A binding site made mostly of loops poses a difficult chemical problem. Exposed backbone groups and acidic side chains are already well served by water, so a binder must offer them good polar partners while covering whatever nonpolar surface lies between. The target here was such a case, a DUF3828 domain-containing protein from Xanthomonadaceae, and the binder was a helical miniprotein of 94 residues. Every structure and binding outcome described below was computed, not measured.

Target sequence: MHVHYLIIASLALALPACAPATPSAPLDTATEVAICTVEPFDRFIERFSRDTAFQRRTTSDPLIVERYDTAAEPEPRRVESNVALADVAWPVMPSLERLADSGRTHTVASGADGRMDVVIRTPDTSDQQIYVFRQTPCWQLQRVIDESI

Starting binder sequence: MSEESAKALFELLNYELIVLNALRRGDLGAAIRALNEIVEKKREFLREVPGEMSEEEAERLIDEFVEIIKRGVEEGKSNLEIVIELYRAYRRMR

Co-folded model of the target and the binder:
């Protein structure tokens, strides 16, 4: 990357493509008609993983968030809250293709009634989150369960 | 338990879990790295536990924690179930 690349950057290889005209398809067409496109989960989750704007459009309002309250009396317990979509921190789920950069892995599990879970964890630790999706009629993130301590 | 003591306890337990699972899979490098963190976390935990506990009692409690984690993982218990058992073991010292 360093010193030997000055040669190439010089030149002139800014070839503008001949632009075709004009406009992209309108973005709001699918929104007005039936709201969403029904698709297999593996296609949905690839986009969901990479596209924060898509995450915003496909996360429920409110989002149910579970975590452990380790300071609870008389002993640690699970707590649940309803988080308004406006209060969700984005991205709500990390990029699956970049999990290895932080030493994490994921699995996908199916459940009853079309439920799909994406489980993200750091192996050999308590660090684990479960992202719960349902298809009603299109895929939507409905619950995040943080099981880390 | 104070919030600071609870946090110190759970940080120690995360590193103990890392060691146990790394040894189970034969990853000695990961186990050694986690053992280095455990030494510091044990010192932090011992400073945060109420001062009525002797060093020998604290070390026995930590050994019991290791056994609770090992057994819980082998039995497929959830993280919460394991943590509740650790908390109860700690409270028996009172």
């Amino acid at each position: 990357m360093h010193v030997h690349y000055l040669i190439i950057a010089s030149l002139a290889l800014a070839l503008p493509a001949c632009a075709p005209a004009t406009p992209s398809a309108p973005l709001d067409t699918a929104t007005e008609v039936a709201i969403c496109t029904v698709e297999p989960f593996d296609r949905f989750i690839e986009r969901f993983s990479r596209d924060t704007a898509f995450q915003r459009r496909t996360t429920s309002d409110p989002l149910i968030v579970e975590r452990y309250d380790t300071a609870a009396e008389p002993e640690p317990r699970r707590v649940e809250s309803n988080v308004a979509l406006a209060d969700v921190a984005w991205p709500v789920m990390p990029s699956l293709e970049r999990l290895a950069d932080s030493g994490r892995t994921h699995t996908v599990a199916s459940g009853a009634d079309g439920r799909m879970d994406v489980v993200i964890r750091t192996p050999d630790t308590s660090d684990q989150q479960i992202y719960v999706f349902r298809q009603t009629p299109c895929w939507q993130l409905q619950r995040v369960i943080d099981e880390s301590i | 338990m104070s919030e600071e003591s609870a946090k110190a306890l759970f940080e120690l337990l995360n590193y103990e879990l890392i060691v146990l699972n790394a040894l189970r899979r034969g990853d000695l490098g990961a186990a050694i790295r986690a053992l280095n963190e455990i030494v510091e976390k044990k010192r932090e935990f011992l400073r945060e536990v109420p001062g009525e506990m002797s060093e020998e009692e604290a070390e026995r409690l930590i050994d019991e924690f290791v056994e609770i984690i090992k057994r819980g993982v082998e039995e497929g218990k959830s993280n919460l179930e394991i943590v509740i058992e650790l908390y109860r073991a700690y409270r028996r010292m009172r």

The target presented an acidic, proline-rich loop from Thr70 to Pro76, the nearby strand residue Tyr68, a loop containing Asp124, Thr125 and Ser126, and the terminal stretch bearing Glu147 and Ile149. The binder met these with its first and fourth helices. Each variant was made from the best design so far, the incumbent, and its mutations were carried forward only if it improved on that design.

## Variant 1: positions 45, 79 and 87

In the variant combining phenylalanine 45 to tyrosine, asparagine 79 to tryptophan and tyrosine 87 to tryptophan, predicted recognition of the target was poorer than in the incumbent. On helix 4, Asn79 had hydrogen-bonded to the backbone of target Ser126 and Glu147, and Tyr87 to that of Pro74. Phe45, on helix 2, had made no steady contact. The variant had no reliable binding pose, perhaps because tryptophan could not reproduce those bonds.

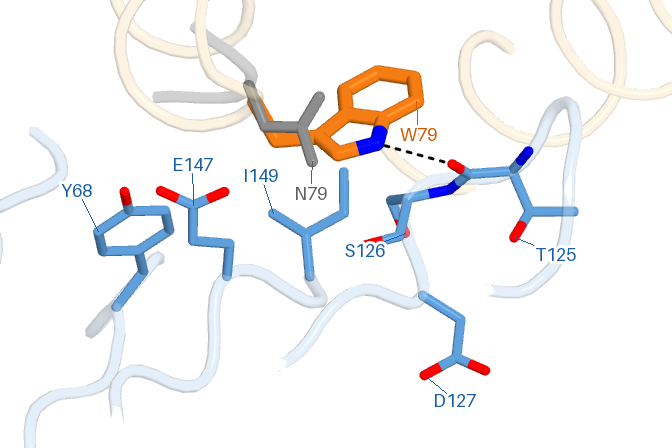
Asparagine 79 to tryptophan near target Ser126 and Glu147, with the old side chain gray, the new one orange and target residues blue. Each close-up shows one of several predicted models, with close polar atoms joined by dashes; a bond that most other predictions lack is treated as absent in the text.

## Variant 2: positions 10, 17 and 21

After phenylalanine 10 to valine, leucine 17 to tyrosine and asparagine 21 to leucine, the binder showed a predicted loss in affinity. These helix 1 residues had touched the target at Thr70 and Ile149, at Thr125 and Ser126, and at Asp124, respectively. The new complex was too uncertain to show which change mattered.

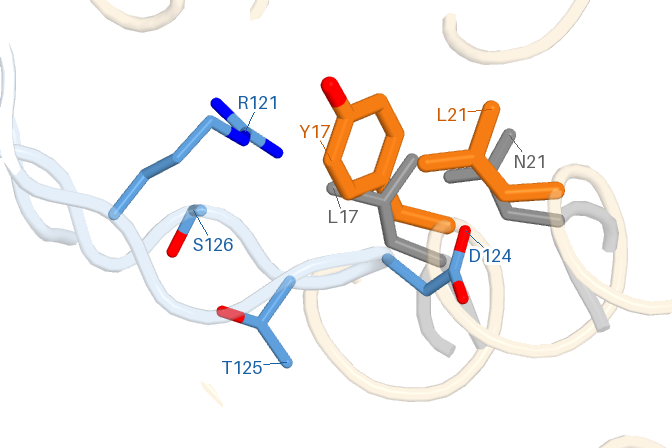
Leucine 17 to tyrosine and asparagine 21 to leucine beside target Asp124, Thr125 and Ser126.

## Variant 3: position 17

With leucine 17 to serine alone, the binder's modelled hold on the target loosened, and no dependable pose emerged. Serine was probably too small and polar to cover target Thr125 and Ser126 as leucine had.

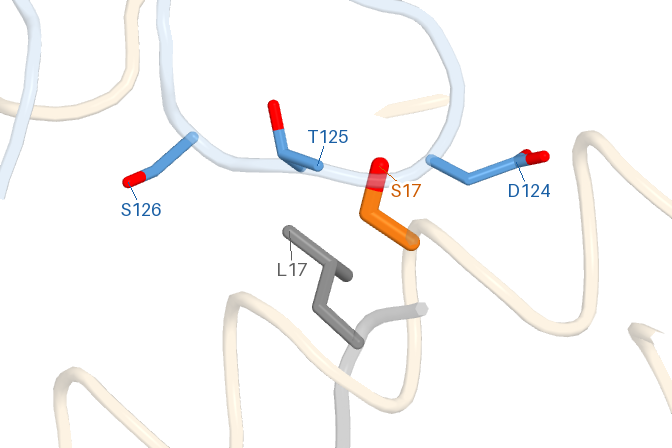
Leucine 17 to serine beside target Thr125 and Ser126.

## Variant 4: positions 14, 21 and 79

In the variant carrying asparagine 14 to glutamate, asparagine 21 to aspartate and asparagine 79 to phenylalanine, computed recognition was poorer than in the incumbent. Asn14, on helix 1, and Asn79 had both hydrogen-bonded to target Ser126. The variant could not be placed with confidence. Its new side chains were not hydrogen-bond donors, and an acid beside target Asp124 may have added repulsion.

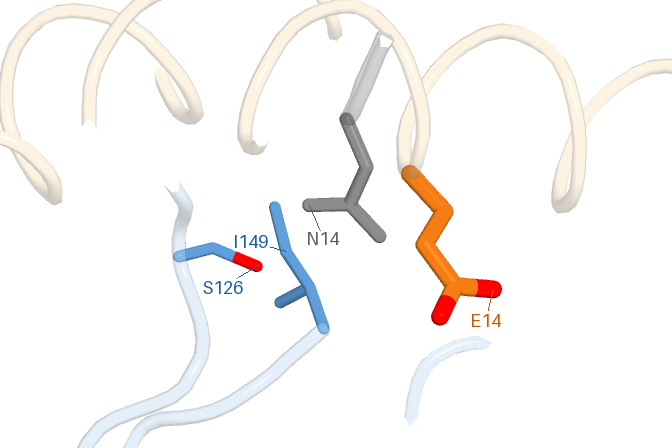
Asparagine 14 to glutamate, overlaid on the earlier pose near target Ser126 and Ile149.

## Variant 5: positions 79, 83 and 91

After asparagine 79 to methionine, valine 83 to isoleucine and arginine 91 to asparagine, predicted affinity fell below the incumbent's. On helix 4, Val83 had rested against target Pro76 and Ile149, while Arg91 had bonded to the backbone of Pro74. The binding mode became uncertain. Methionine could not replace the hydrogen bonds of Asn79, and asparagine lacked the reach of arginine, but no mutation could be singled out.

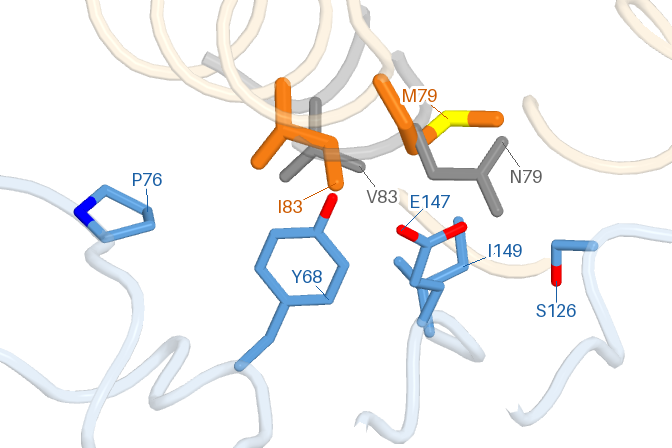
Asparagine 79 to methionine and valine 83 to isoleucine among target Pro76, Ser126, Glu147 and Ile149.

## Variant 6: position 21

When asparagine 21 to leucine was introduced alone, the predicted hold loosened and the pose was unresolved. The two side chains are similar in size, which suggested that target Asp124 preferred a polar amide to a hydrocarbon neighbor.

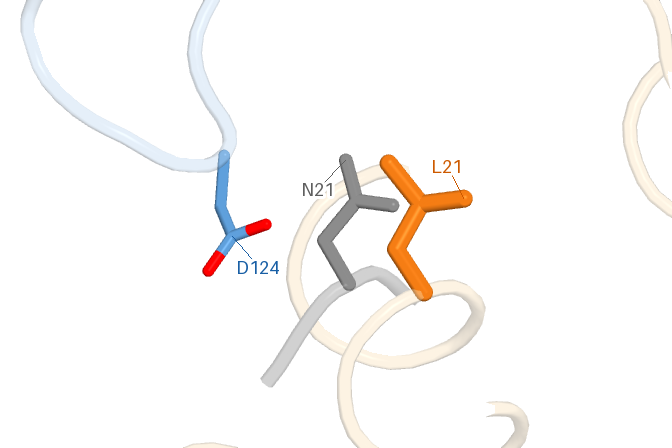
Asparagine 21 to leucine beside target Asp124.

## Variant 7: position 17

In the leucine 17 to phenylalanine variant, predicted recognition was about equal to that of the incumbent, which was retained. Nonpolar bulk beside target Thr125 and Ser126 thus seemed more acceptable than serine, although the ring's own contacts could not be established because the pose was unreliable.

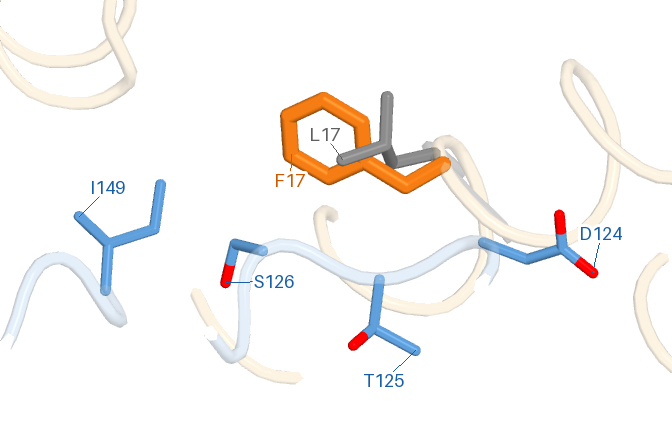
Leucine 17 to phenylalanine near target Thr125, Ser126 and Ile149.

## Variant 8: positions 10, 83 and 91

After phenylalanine 10 to glutamate, valine 83 to isoleucine and arginine 91 to alanine, the binder lost computed affinity and had no well-defined placement. Glutamate put a charge where a ring had met target Thr70 and Ile149, and alanine removed the donor to the Pro74 backbone. Either might have been responsible, and the effect of isoleucine could not be separated.

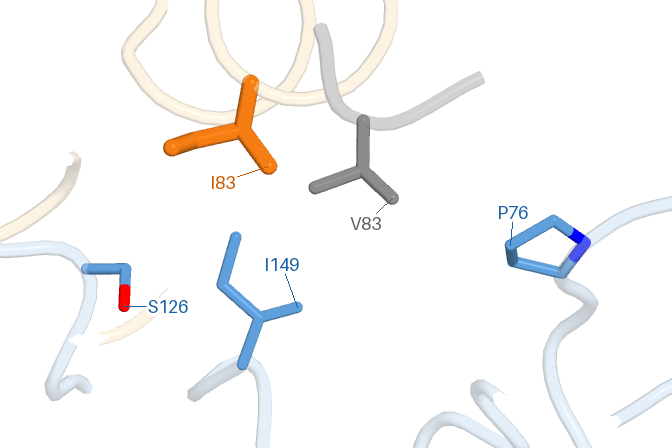
Valine 83 to isoleucine, overlaid on the earlier pose near target Pro76 and Ile149.

## Variant 9: position 21

With asparagine 21 to arginine, the binder's expected hold loosened. A positive charge might seem a natural partner for target Asp124, yet no trustworthy complex resulted. Taken with the leucine result, this suggested that the position called for a side chain both compact and polar.

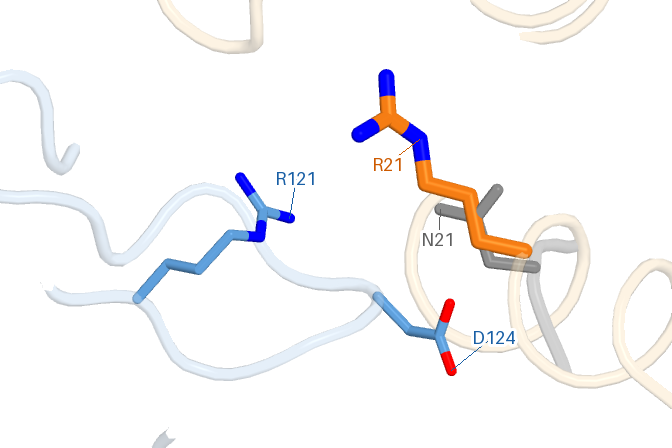
Asparagine 21 to arginine, overlaid on the earlier pose near target Arg121 and Asp124.

## Variant 10: positions 17, 22 and 25

In the variant joining leucine 17 to glutamate, alanine 22 to leucine and arginine 25 to lysine, modelled recognition was poorer than in the incumbent. On helix 1, Arg25 had formed a salt bridge with target Asp124, whereas Ala22 had no lasting contact. The pose was indeterminate. Lysine kept the charge, but glutamate replaced a nonpolar contact with an acid near an acidic loop, a plausible though unisolated liability.

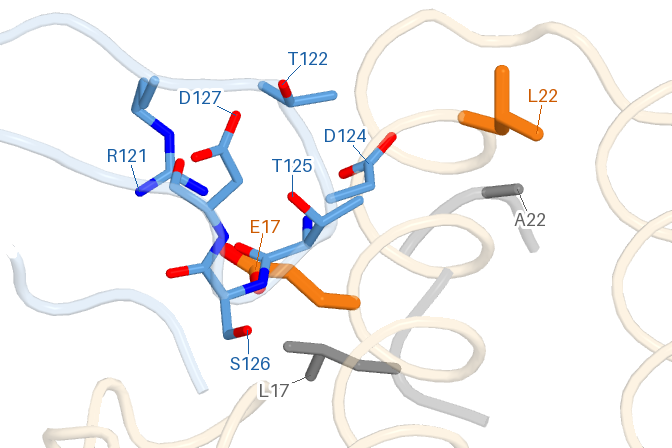
Leucine 17 to glutamate and alanine 22 to leucine, overlaid on the earlier pose along target Asp124 to Asp127.

## Variant 11: position 25

After arginine 25 to threonine, the binder showed a predicted loss in affinity and no settled orientation. Short and neutral, threonine could not form the salt bridge with target Asp124, which probably accounted for the loss.

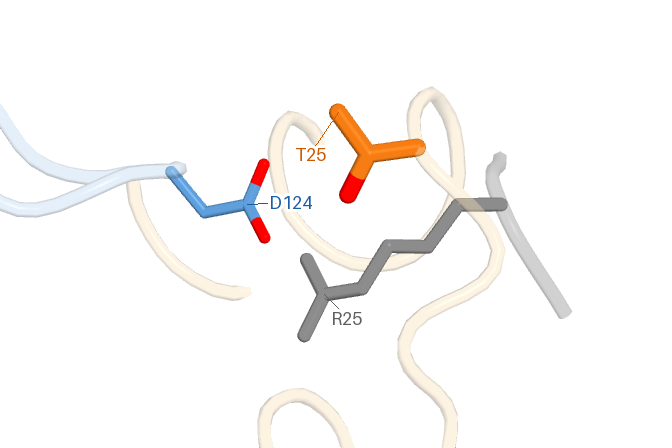
Arginine 25 to threonine, overlaid on the earlier pose beside target Asp124.

## Variant 12: position 6

With alanine 6 to arginine, the predicted hold tightened greatly, and this variant became the incumbent. Ala6, early in helix 1, had made no steady contact, but arginine reached target Ala71. Elsewhere, binder Asn21 gained a hydrogen bond to the backbone of Asp124, and binder Asn79 lost its bond to the backbone of Ser126. Positive charge may have suited the acidic loop around Ala71, although Arg6 formed no salt bridge.

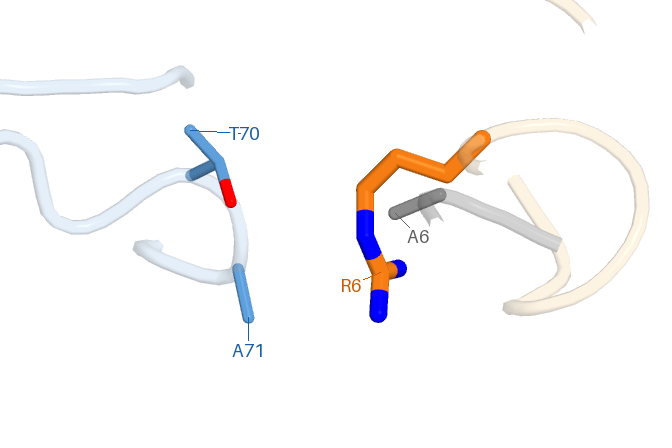
Alanine 6 to arginine beside target Thr70 and Ala71.

## Variant 13: position 5

In the serine 5 to valine variant, built on the incumbent containing Arg6, predicted recognition was far poorer. Neither side chain at this helix 1 position steadily touched the target, so the contacts did not explain the result.

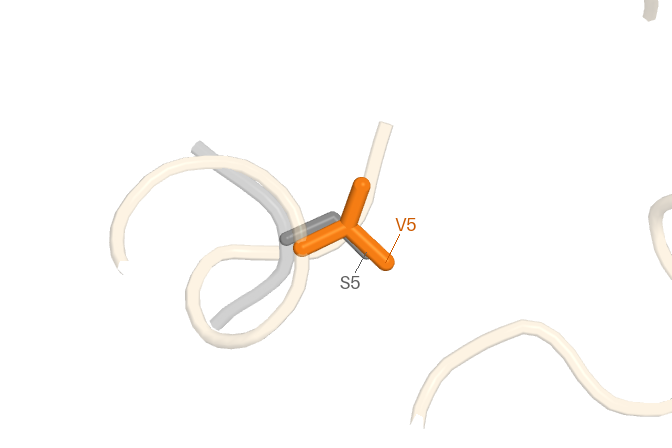
Serine 5 to valine, with no target residue close enough to be drawn.

## Variant 14: position 83

After valine 83 to phenylalanine, the binder showed a large loss in computed affinity, and no credible pose remained. Valine had fitted against target Pro76 and Ile149, where a rigid aromatic ring was probably too bulky.

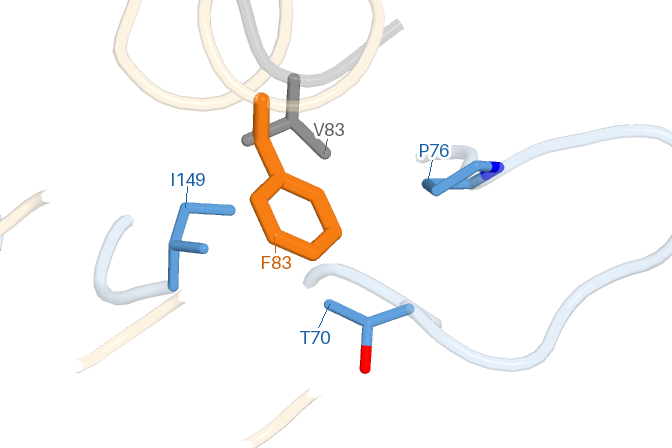
Valine 83 to phenylalanine near target Thr70, Pro76 and Ile149.

## Variant 15: position 80

With leucine 80 to methionine, the modelled hold loosened. Leu80, on helix 4, had lain against target Tyr68, Pro76, Arg77 and Arg78. In a shifted pose, methionine kept Tyr68 and Arg78 but exchanged the others for Glu66, Arg67 and Glu147. Binder Arg6 gained a bond to the Thr70 backbone, Phe10 moved from target Ile149 to Pro76, and Leu13 left Ile149. Binder Asn14 reached Ile149 but lost its bond to the Ser126 backbone. The longer side chain seemed to favor a less suitable seating of helix 1.

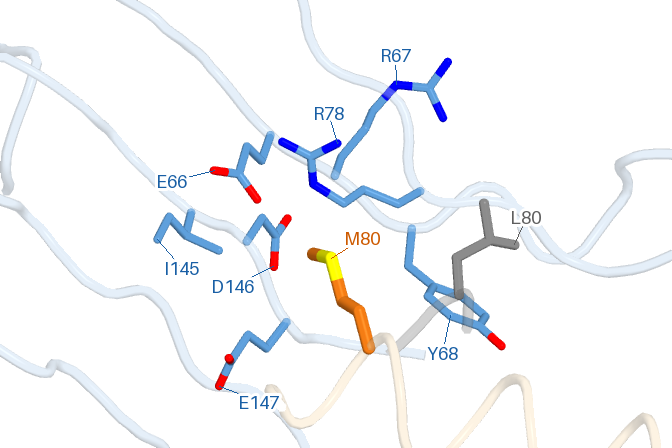
Leucine 80 to methionine among target Glu66, Arg67, Tyr68, Arg78 and Glu147, with the old binder overlaid on the new pose.

## Variant 16: positions 21, 80 and 87

In the variant combining asparagine 21 to proline, leucine 80 to glutamine and tyrosine 87 to histidine, predicted recognition was far poorer than in the incumbent. Asn21 had bonded to the backbone of target Asp124, and Tyr87 now bonded to that of Thr70 while touching Pro76. Leu80 had bordered Tyr68. The variant's pose was unclear. Proline both removes a donor and tends to distort helices, making it a likely, though unproven, contributor.

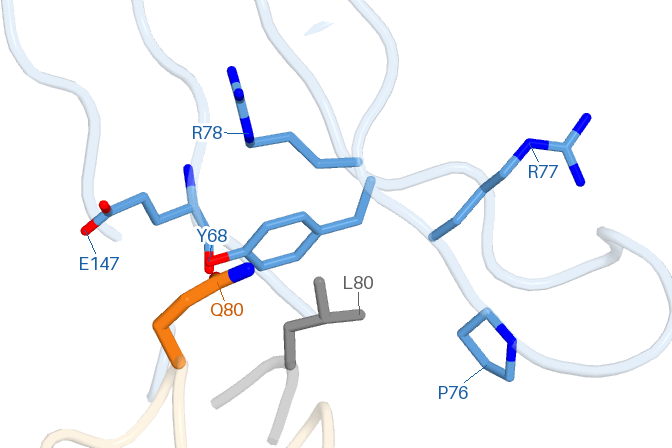
Leucine 80 to glutamine, overlaid on the earlier pose near target Tyr68, Pro76, Arg77 and Arg78.

## Variant 17: positions 50, 80 and 83

After proline 50 to alanine, leucine 80 to serine and valine 83 to isoleucine, the binder showed a large predicted gain in affinity, and all three mutations were kept. Position 50, on helix 2, had no steady contact before or after. In a shifted pose, Ser80 still touched target Tyr68, gave up Pro76, Arg77 and Arg78, and hydrogen-bonded to the backbone of Glu147. Ile83 kept Ile149 but left Pro76.

Binder Asn79 gained contact with target Thr125 and a bond to its backbone, and binder Ile84 met Tyr68. Binder Phe10 lost Thr70 and Ile149, and Leu13 also left Ile149. A small polar residue at 80 may have let helix 4 settle differently, but credit belonged to the combination, especially as Ile83 had also appeared in two unsuccessful variants.

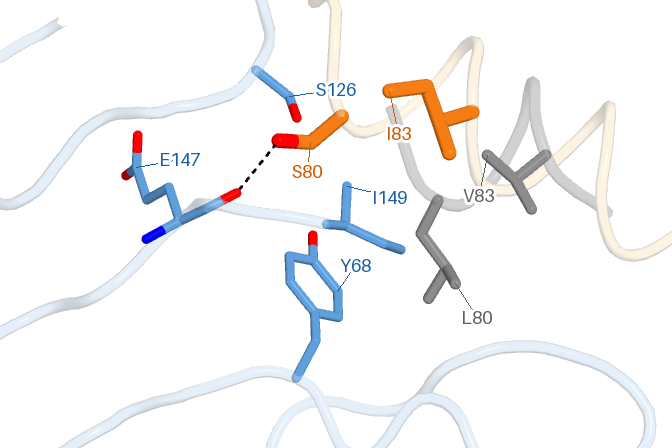
Leucine 80 to serine and valine 83 to isoleucine near target Tyr68, Glu147 and Ile149, with the old binder overlaid on the new pose.

## What the predictions favored

Variant 17 was the best design overall. It carried Arg6, Ala50, Ser80 and Ile83, had a confidently modelled interface, and was predicted to bind far better than the starting design.

Final binder sequence: MSEESRKALFELLNYELIVLNALRRGDLGAAIRALNEIVEKKREFLREVAGEMSEEEAERLIDEFVEIIKRGVEEGKSNSEIIIELYRAYRRMR

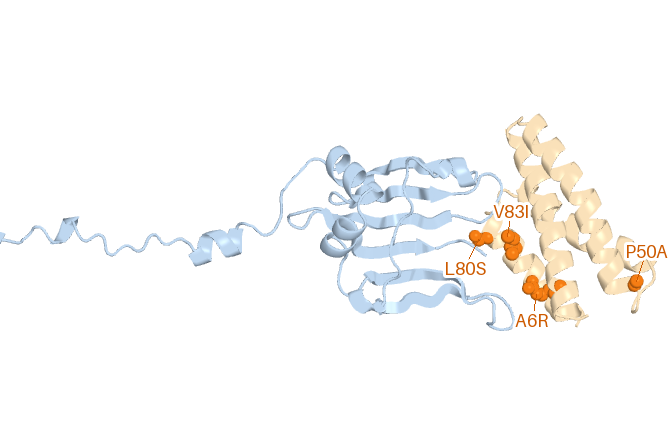
The final complex, with the target pale blue, the binder pale orange and side chains that differ from the start shown as orange spheres.

The predictions favored arginines opposite the target's acids, with binder Arg25 paired to Asp124, Arg88 to Glu75, and Arg91 and Arg94 to Glu73. They also favored donors for exposed target backbone: Asn21 for Asp124, Asn79 for Thr125, Ser80 for Glu147, and Arg91 for Thr70, Ala72 and Pro74. Nonpolar contact came from binder Ile18 against Asp124 and Thr125, Ile83 against Ile149, Ile84 against Tyr68 and Glu75, and Tyr87 against Pro76 and Ile149. Several of these positions were never varied alone, so their importance was inferred from the structure.

Arginine was favored at binder position 6, and leucine or phenylalanine over serine at 17, although neither position was among the final contacts. The changes to avoid, as computed, were leucine or arginine at 21, loss of the charge at 25, phenylalanine at 83, methionine at 80 and, for reasons the contacts did not reveal, valine at 5.